# Mutating a nanobody against a bacterial cytidine deaminase

Target, a bacterial cytidine deaminase: MTSAELIKSGQERLIESATQAINSAYAPYSQFKVGAAVLTSTGEIFAGCNVENASYGLSMCAERNAIANAIIGSAQDTITIKAIAVANSHNVSCSPCGACRQVIWEFGQNAQVIFRGNQGWQTSTIKDLLPEGFSL

Starting nanobody binder, numbered sequentially along the chain: DVQLVESGGGLVQPGGSLRLSCAASGDTFGIDTMGWYRQAPGKQRELVATINNEGDTKYADSVKGRFTISRDNAKNTVYLQMNSLRPEDTAVYYCNALKGLAKFREKFYWGQGTLVTVSS

Predicted starting complex, target first:
Amino acid sequence: MTSAELIKSGQERLIESATQAINSAYAPYSQFKVGAAVLTSTGEIFAGCNVENASYGLSMCAERNAIANAIIGSAQDTITIKAIAVANSHNVSCSPCGACRQVIWEFGQNAQVIFRGNQGWQTSTIKDLLPEGFSL
Amino acid sequence: DVQLVESGGGLVQPGGSLRLSCAASGDTFGIDTMGWYRQAPGKQRELVATINNEGDTKYADSVKGRFTISRDNAKNTVYLQMNSLRPEDTAVYYCNALKGLAKFREKFYWGQGTLVTVSS
């Protein structure tokens, strides 16, 4: 259950899960709702949504919330992200922001990142999105 | 936990048929989608077919018209009828199930695989 070909059908479910999570988002300031879903190496899928704050620096992106849910819910002491999908309420081109890319990197330097591009759904790797990711 | 057990693999001549079965056991409440994947030597694992609780099916283009997935929900068993087999269908076939654990939390389960060899 590895490789990009297997991810095709898992990609479809991951996108659906991310899209469903949009409905739970709290985005009164931007009206831009975002959902995310992570697939862990144990085959579990966890979702999250963005939660905005009037102080913009306190807003929480959907990706980080999905990863937090994976941490709490995972049966293992640590998690490895195999893939993450990000969907938005406007169906527009939107890739994860730099801060969220670094959070994804922490748990999966080989993670697939699925997001809305200019021509529909696009798949990239976290290495391509954050080629010099921080590690200790 | 969920265990998936495949059966029905074996050696068959080109043009022949095989029927794969996969039974789910254990904590099967919440299983919705079941399906089949395959992995040929030196290749990536790929989707073959899926079926959900409502009977909606999806097939890889390479198997449409030759393979049929079906499901017995009472037995938590999925079947793959494989007809008109070709040497390129040779692979280990894996059963897969997607189980809902909670709102916005799901898990994929996999069998250990059954080998299908299509050779004269």

All structures and binding effects here are model predictions, and experiments might show something different.

## 1. p.Leu98Phe and p.Phe108Lys

In the binder's CDR3 loop, Leu98 rested against target Arg13, while Phe108 touched target Gly10, Arg13 and Ile45 and made a backbone hydrogen bond to Gly43. After both mutations, the binder was predicted to hold on more loosely than the starting design. No reliable pose emerged. Lysine may suit this partly nonpolar, arginine-bearing patch poorly, though either mutation could be responsible.

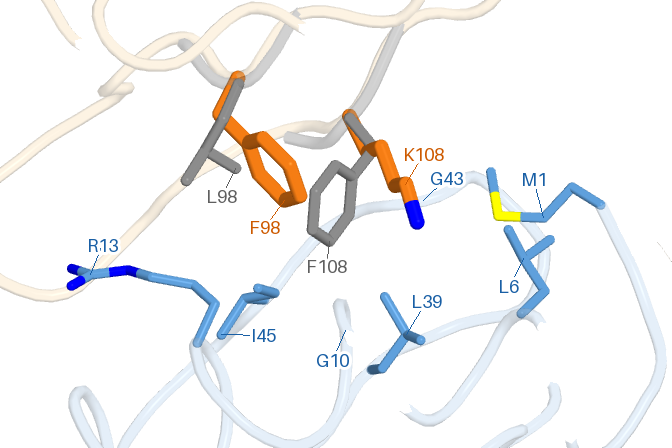
Binder p.Phe108Lys and p.Leu98Phe overlaid on the earlier pose near target Gly10, Arg13 and Ile45, with old side chains gray, new ones orange and target residues blue. Throughout, dashed lines are the polar contacts of just the one model drawn; a bond that most other predictions lack is treated as absent in the text.

## 2. p.Gly100Asn

Binder Gly100, in CDR3, had no lasting target contact. The computed verdict on asparagine was neutral for binding, and it was not kept. It made no steady contact either, and binder Arg105 lost its salt bridge to target Glu44 and its packing against Gly73 at no evident cost.

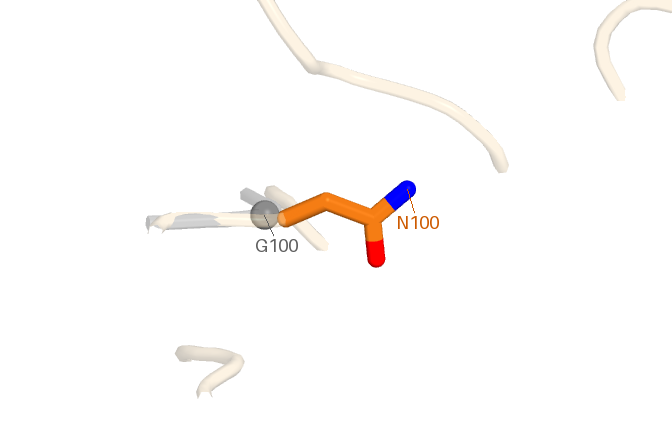
Binder p.Gly100Asn, with no target residue close enough to draw.

## 3. p.Phe104Asn, p.Glu106Met and p.Lys107Arg

In CDR3, binder Phe104 lay against target Gln20, Ala21 and Ala47, Glu106 formed a salt bridge with target Arg13, and Lys107 touched target Glu44. The backbones of Phe104 and Glu106 also hydrogen-bonded to target Ala47 and Ile45, respectively. Under these mutations, predicted affinity went down. The model could not place the binder with confidence, plausibly because a ring and a charge pair went at once.

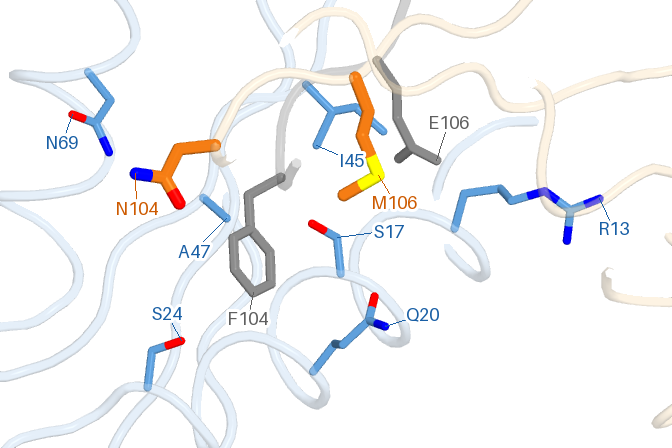
Binder p.Phe104Asn and p.Glu106Met near target Arg13, Gln20, Ile45 and Ala47.

## 4. p.Thr33Glu, p.Gly100Asn and p.Arg105Tyr

Binder Thr33, in CDR1, and Gly100 had no steady contacts. Arg105, in CDR3, paired with target Glu44, leaned on Phe46 and Gly73, and hydrogen-bonded to the Gly73 backbone. Together the mutations pushed predicted binding upward, and this variant became the working design.

Tyr105 hydrogen-bonded to target Glu44 and packed against it and Phe46. Binder Glu106 gained a hydrogen bond to target Ser17, and binder Leu47 a backbone bond to target Lys8, while framework contacts with target Met1 and Ser9 disappeared. Only Tyr105 of the new residues steadily touched the target, making it a likely but unproven contributor.

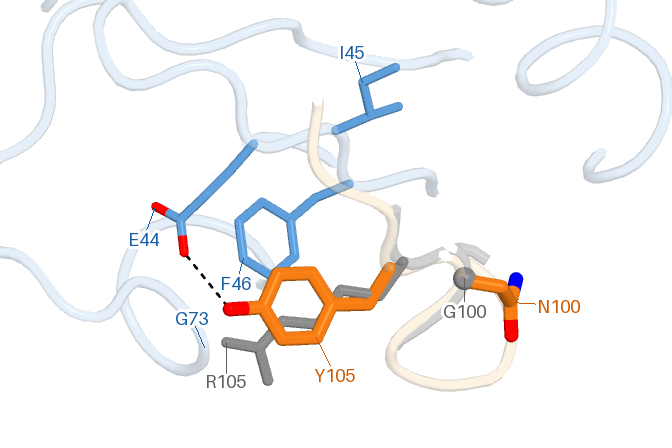
Binder p.Arg105Tyr and p.Gly100Asn, shown with target Glu44, Phe46 and Gly73.

## 5. p.Lys107Thr and p.Phe108Tyr

Binder Lys107 touched target Glu44, and Phe108 now sat against target Arg13, Leu39 and Ile45. With these mutations, the binder was expected to bind far less avidly than the working design. It had no dependable pose. A hydroxyl in a largely nonpolar spot, or the loss of positive charge beside target Glu44, could be the reason.

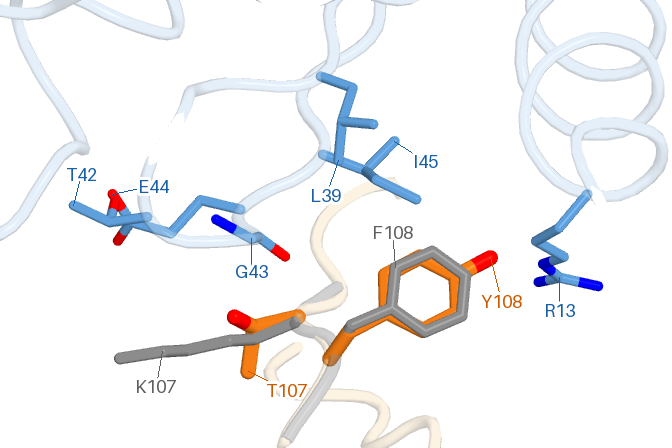
Binder p.Phe108Tyr and p.Lys107Thr overlaid on the earlier pose near target Leu39, Glu44 and Ile45.

## 6. p.Glu106His and p.Lys107Tyr

Binder Glu106 engaged target Arg13, Ser17 and Ile45, while Lys107 lay against target Glu44. After the double mutation, the modelled hold was much looser, and the binder's position became uncertain. Both mutations removed a charge that complemented its target neighbor, which may explain the drop.

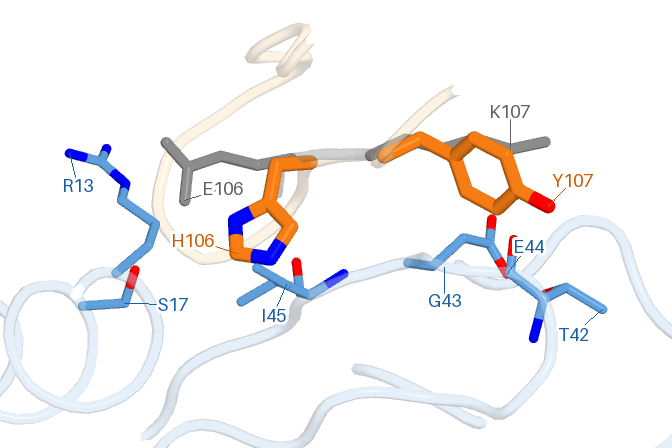
Binder p.Glu106His and p.Lys107Tyr overlaid on the earlier pose near target Arg13, Ser17 and Glu44.

## 7. p.Phe108Val

Binder Phe108 covered target Arg13, Leu39 and Ile45. The predicted verdict on valine was destabilizing for binding. Val108 kept only the backbone bond to target Gly43, and binder Leu47 lost its bond to target Lys8. The smaller side chain probably left the patch uncovered.

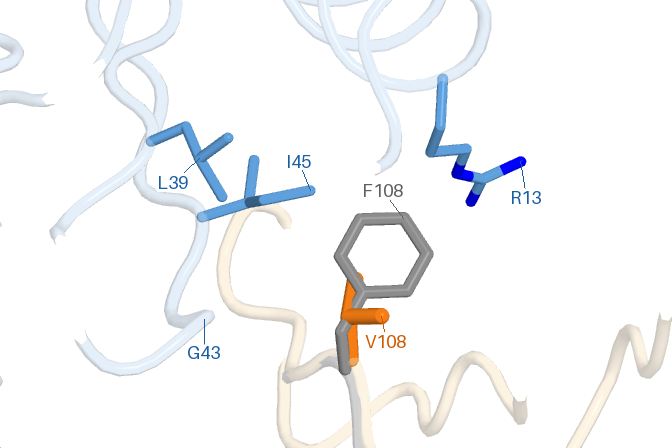
Binder p.Phe108Val beside target Arg13, Leu39, Gly43 and Ile45.

## 8. p.Tyr105Asn

Binder Tyr105 hydrogen-bonded to target Glu44 and rested on Phe46. Under this mutation, computed affinity fell sharply, and no convincing pose remained. Asparagine can donate hydrogen bonds, but may lack the reach and flat surface to serve both target residues.

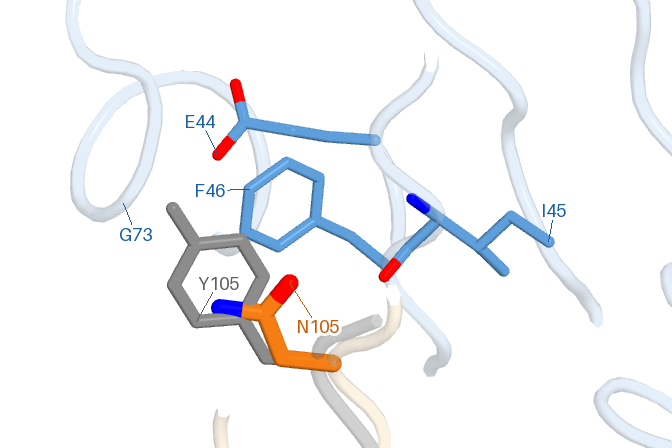
Binder p.Tyr105Asn near target Glu44 and Phe46.

## 9. p.Leu98Trp and p.Phe108Val

Binder Leu98 touched only target Arg13, whereas Phe108 spanned Arg13, Leu39 and Ile45. This pair pushed predicted binding upward and was carried into the working design.

Trp98 spread over target Gly10, Arg13 and Ile45, and Val108 nestled against target Gly43, keeping its backbone bond. Binder Asp32 and Glu33 gained salt bridges to target Arg13, and Tyr37 returned to target Ser9, although the bonds to target Lys8 and Ser17 were lost. Since valine alone had hurt in variant 7, tryptophan made the difference, apparently by taking over the patch that Phe108 had covered.

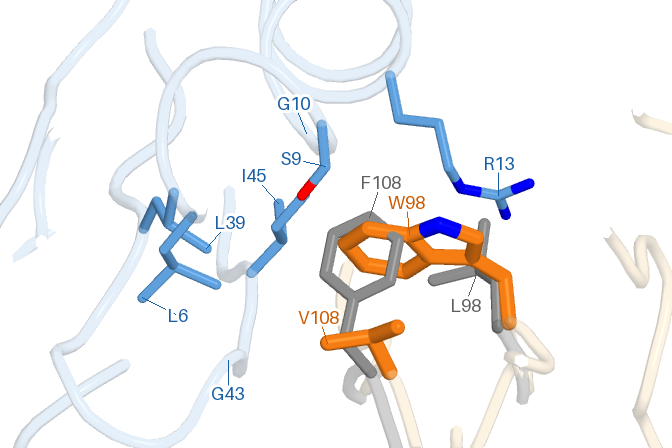
Binder p.Phe108Val and p.Leu98Trp beside target Gly10, Arg13, Gly43 and Ile45.

## 10. p.Asp56Glu

Binder Asp56, in CDR2, had no regular target partner. With glutamate, the binder was expected to bind much as before, and the working design stayed unchanged. Glu56 found no partner either. Binder Glu33 lost its bridge to target Arg13, suggesting that this bridge mattered little.

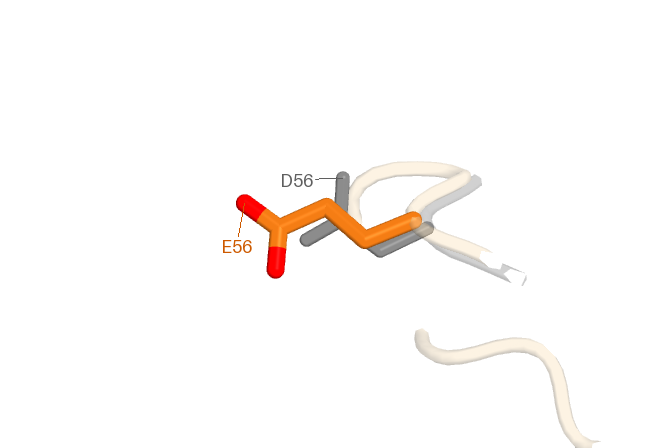
Binder p.Asp56Glu, with no target residue within drawing range.

## 11. p.Glu33Gly, p.Lys58Arg and p.Tyr105Phe

Binder Glu33 paired with target Arg13, Lys58 in CDR2 paired with target Glu12, and Tyr105 hydrogen-bonded to target Glu44. After these mutations, the predicted grip was far looser, with no trustworthy pose. Phenylalanine lacks the hydroxyl for that hydrogen bond, but the other mutations may share the blame.

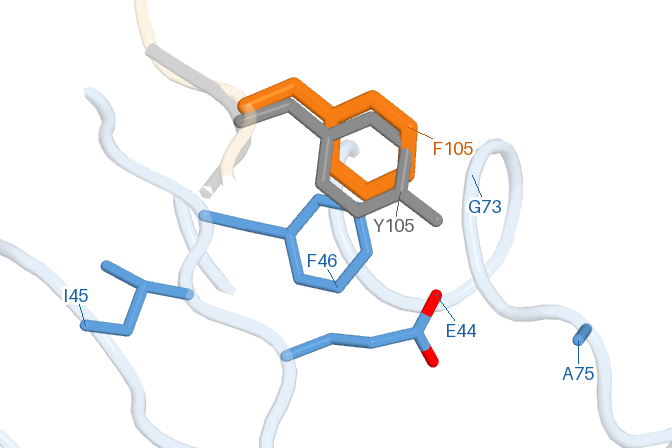
Binder p.Tyr105Phe near target Glu44 and Phe46.

## 12. p.Lys58Tyr

Binder Lys58 formed a salt bridge with target Glu12. The computed verdict on tyrosine was strongly destabilizing, and the model settled on no clear pose. This single mutation suggests that the charge pair matters, although the ring's bulk could also have interfered.

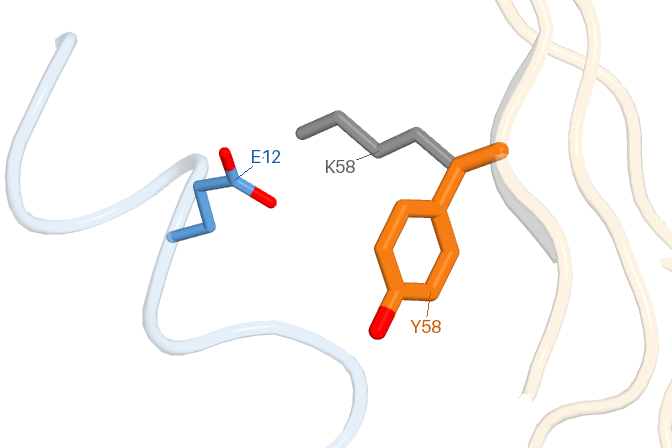
Binder p.Lys58Tyr overlaid on the earlier pose beside target Glu12.

## 13. p.Tyr105His

Binder Tyr105 packed against target Glu44 and Phe46 and hydrogen-bonded to the former. Under histidine, predicted affinity went up, giving a new working design. His105 kept the hydrogen bond and the Phe46 contact. Its compact polar ring may fit better, but the contacts alone do not explain the gain.

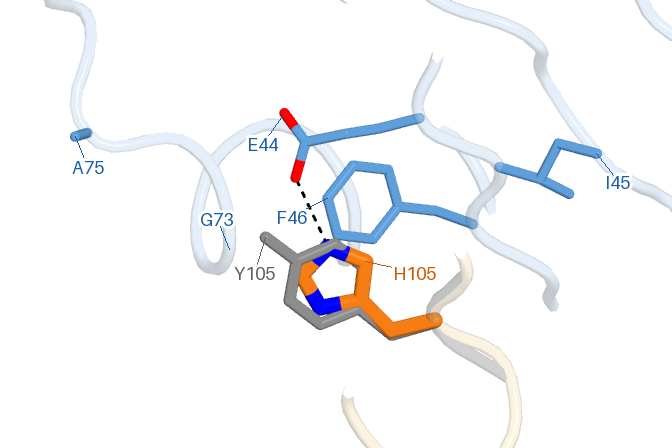
Binder p.Tyr105His beside target Glu44 and Phe46.

## 14. p.Val108Tyr

Binder Val108 touched target Gly43 and bonded to its backbone. Tyrosine pushed predicted binding steeply downward. Tyr108 kept those contacts and added target Met1 and Leu6, while binder Arg45 lost a backbone hydrogen bond to target Glu5. With Trp98 occupying the neighboring patch, a second large ring may have been crowded outward.

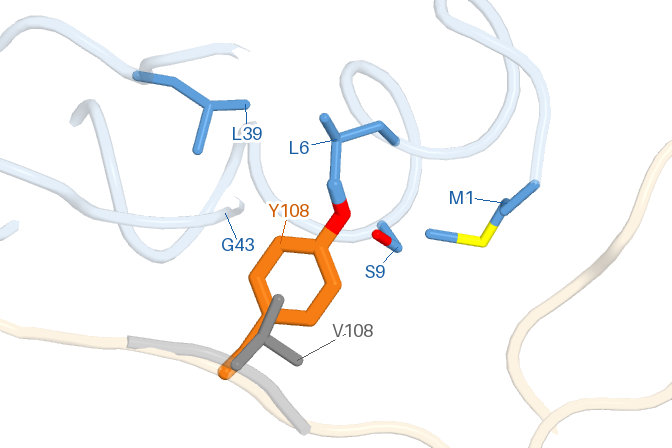
Binder p.Val108Tyr near target Met1, Leu6 and Gly43.

## 15. p.Asp32Glu, p.Phe104Asp and p.Val108Tyr

Binder Asp32, in CDR1, paired with target Arg13, Phe104 covered target Gln20, Ala21 and Ala47, and Val108 sat on target Gly43. With these mutations, the binder was expected to bind far less avidly.

The pose shifted. Glu32 lost the salt bridge, Asp104 traded target Gln20 and Ala21 for hydrogen bonds to Asn69, and Tyr108 lay on target Arg13 and Ile45. Framework contacts with target Glu5 and Ser9 vanished. Tyr108 had already been costly alone, so the other mutations' effects remain unclear.

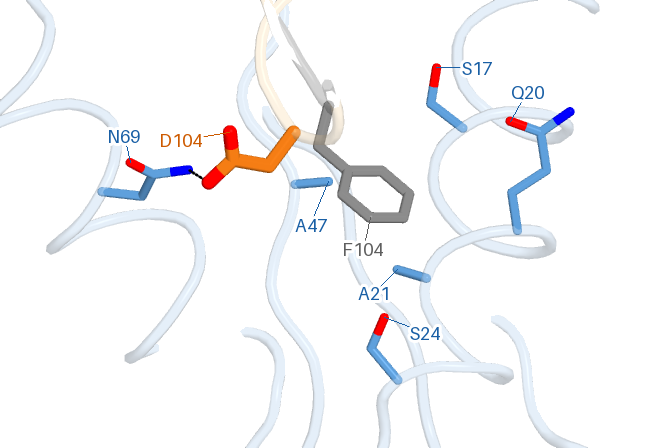
Binder p.Phe104Asp near target Gln20, Ala21, Ala47 and Asn69.

## 16. p.Leu101Tyr and p.His105Ala

Binder Leu101, in CDR3, had no persistent contact, while His105 engaged target Glu44 and Phe46. After both mutations, the modelled hold was looser. Tyr101 found no steady partner, and Ala105 kept only Phe46, so the missing hydrogen bond to Glu44 is the likelier cause.

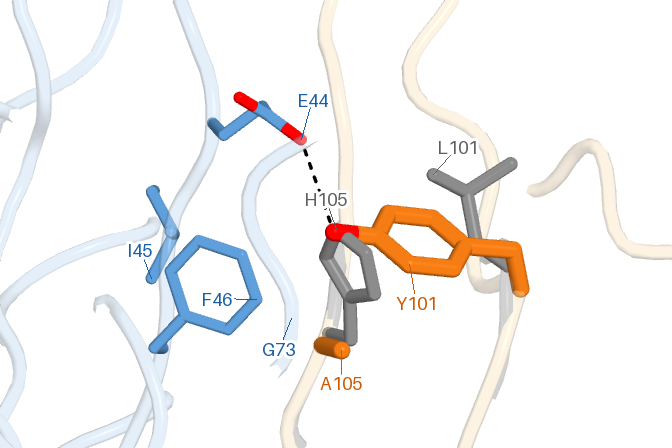
Binder p.His105Ala and p.Leu101Tyr, shown with target Glu44 and Phe46.

## 17. p.Phe104Lys and p.Glu106Trp

Binder Phe104 rested on target Gln20, Ala21 and Ala47, and Glu106 paired with target Arg13. The predicted verdict was strongly destabilizing. Both backbone bonds survived, but Lys104 touched only target Ala47, and Trp106 lay against target Arg13 without a salt bridge. Backbone pairing apparently could not make up for the lost side-chain interactions.

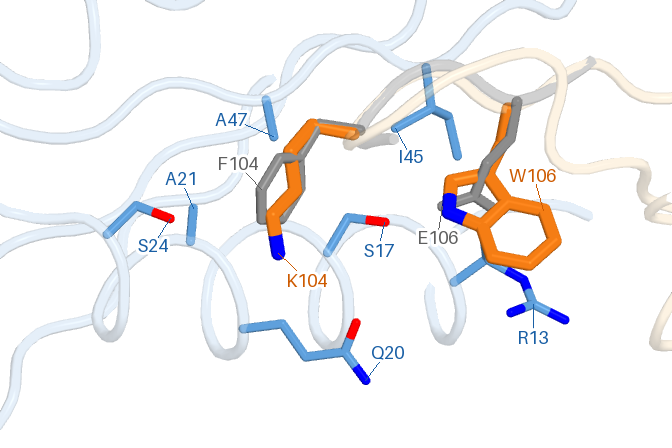
Binder p.Phe104Lys and p.Glu106Trp near target Arg13, Gln20, Ile45 and Ala47.

## 18. p.Trp98Ser

Binder Trp98 covered target Gly10, Arg13 and Ile45. Under serine, computed affinity dropped steeply. Ser98 only grazed target Arg13, binder Asp32 lost its salt bridge there, and binder Arg45 left target Glu5. New contacts from binder Arg45 and Phe104 did not compensate, probably because neither serine nor Val108 could cover the vacated patch.

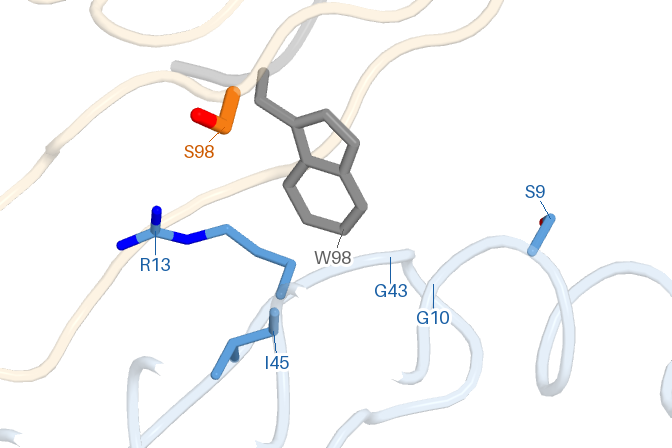
Binder p.Trp98Ser beside target Gly10, Arg13 and Ile45.

## What this target wants

The best design was variant 13, carrying p.Thr33Glu, p.Leu98Trp, p.Gly100Asn, p.Arg105His and p.Phe108Val. It was predicted to bind far better than the starting nanobody, with moderate confidence in its interface.

Final sequence: DVQLVESGGGLVQPGGSLRLSCAASGDTFGIDEMGWYRQAPGKQRELVATINNEGDTKYADSVKGRFTISRDNAKNTVYLQMNSLRPEDTAVYYCNAWKNLAKFHEKVYWGQGTLVTVSS

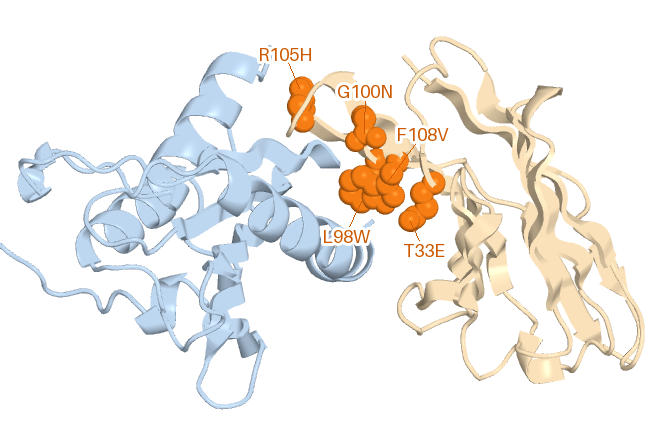
The final complex, with the target pale blue, the binder pale orange and side chains that differ from the start as orange spheres.

The predictions favor a CDR3 that bonds backbone to backbone, through binder positions 104, 106 and 108, with the target strand running from Gly43 to Ala47. They favor one large ring over target Arg13 and Ile45, best supplied by Trp98 alongside a small Val108. At binder position 105 they prefer a ring that can hydrogen-bond to target Glu44 while touching Phe46, with histidine ahead of tyrosine.

They also support keeping binder Lys58 opposite target Glu12. Binder Phe104 on target Gln20 and Ala21, Asp32 and Glu106 beside target Arg13, and Lys107 beside target Glu44 look worth preserving, though none was mutated alone. Binder positions 56 and 100 tolerated the mutations tried singly. The predictions argue against tyrosine at 58 or 108, asparagine at 105, and small side chains at both 98 and 108.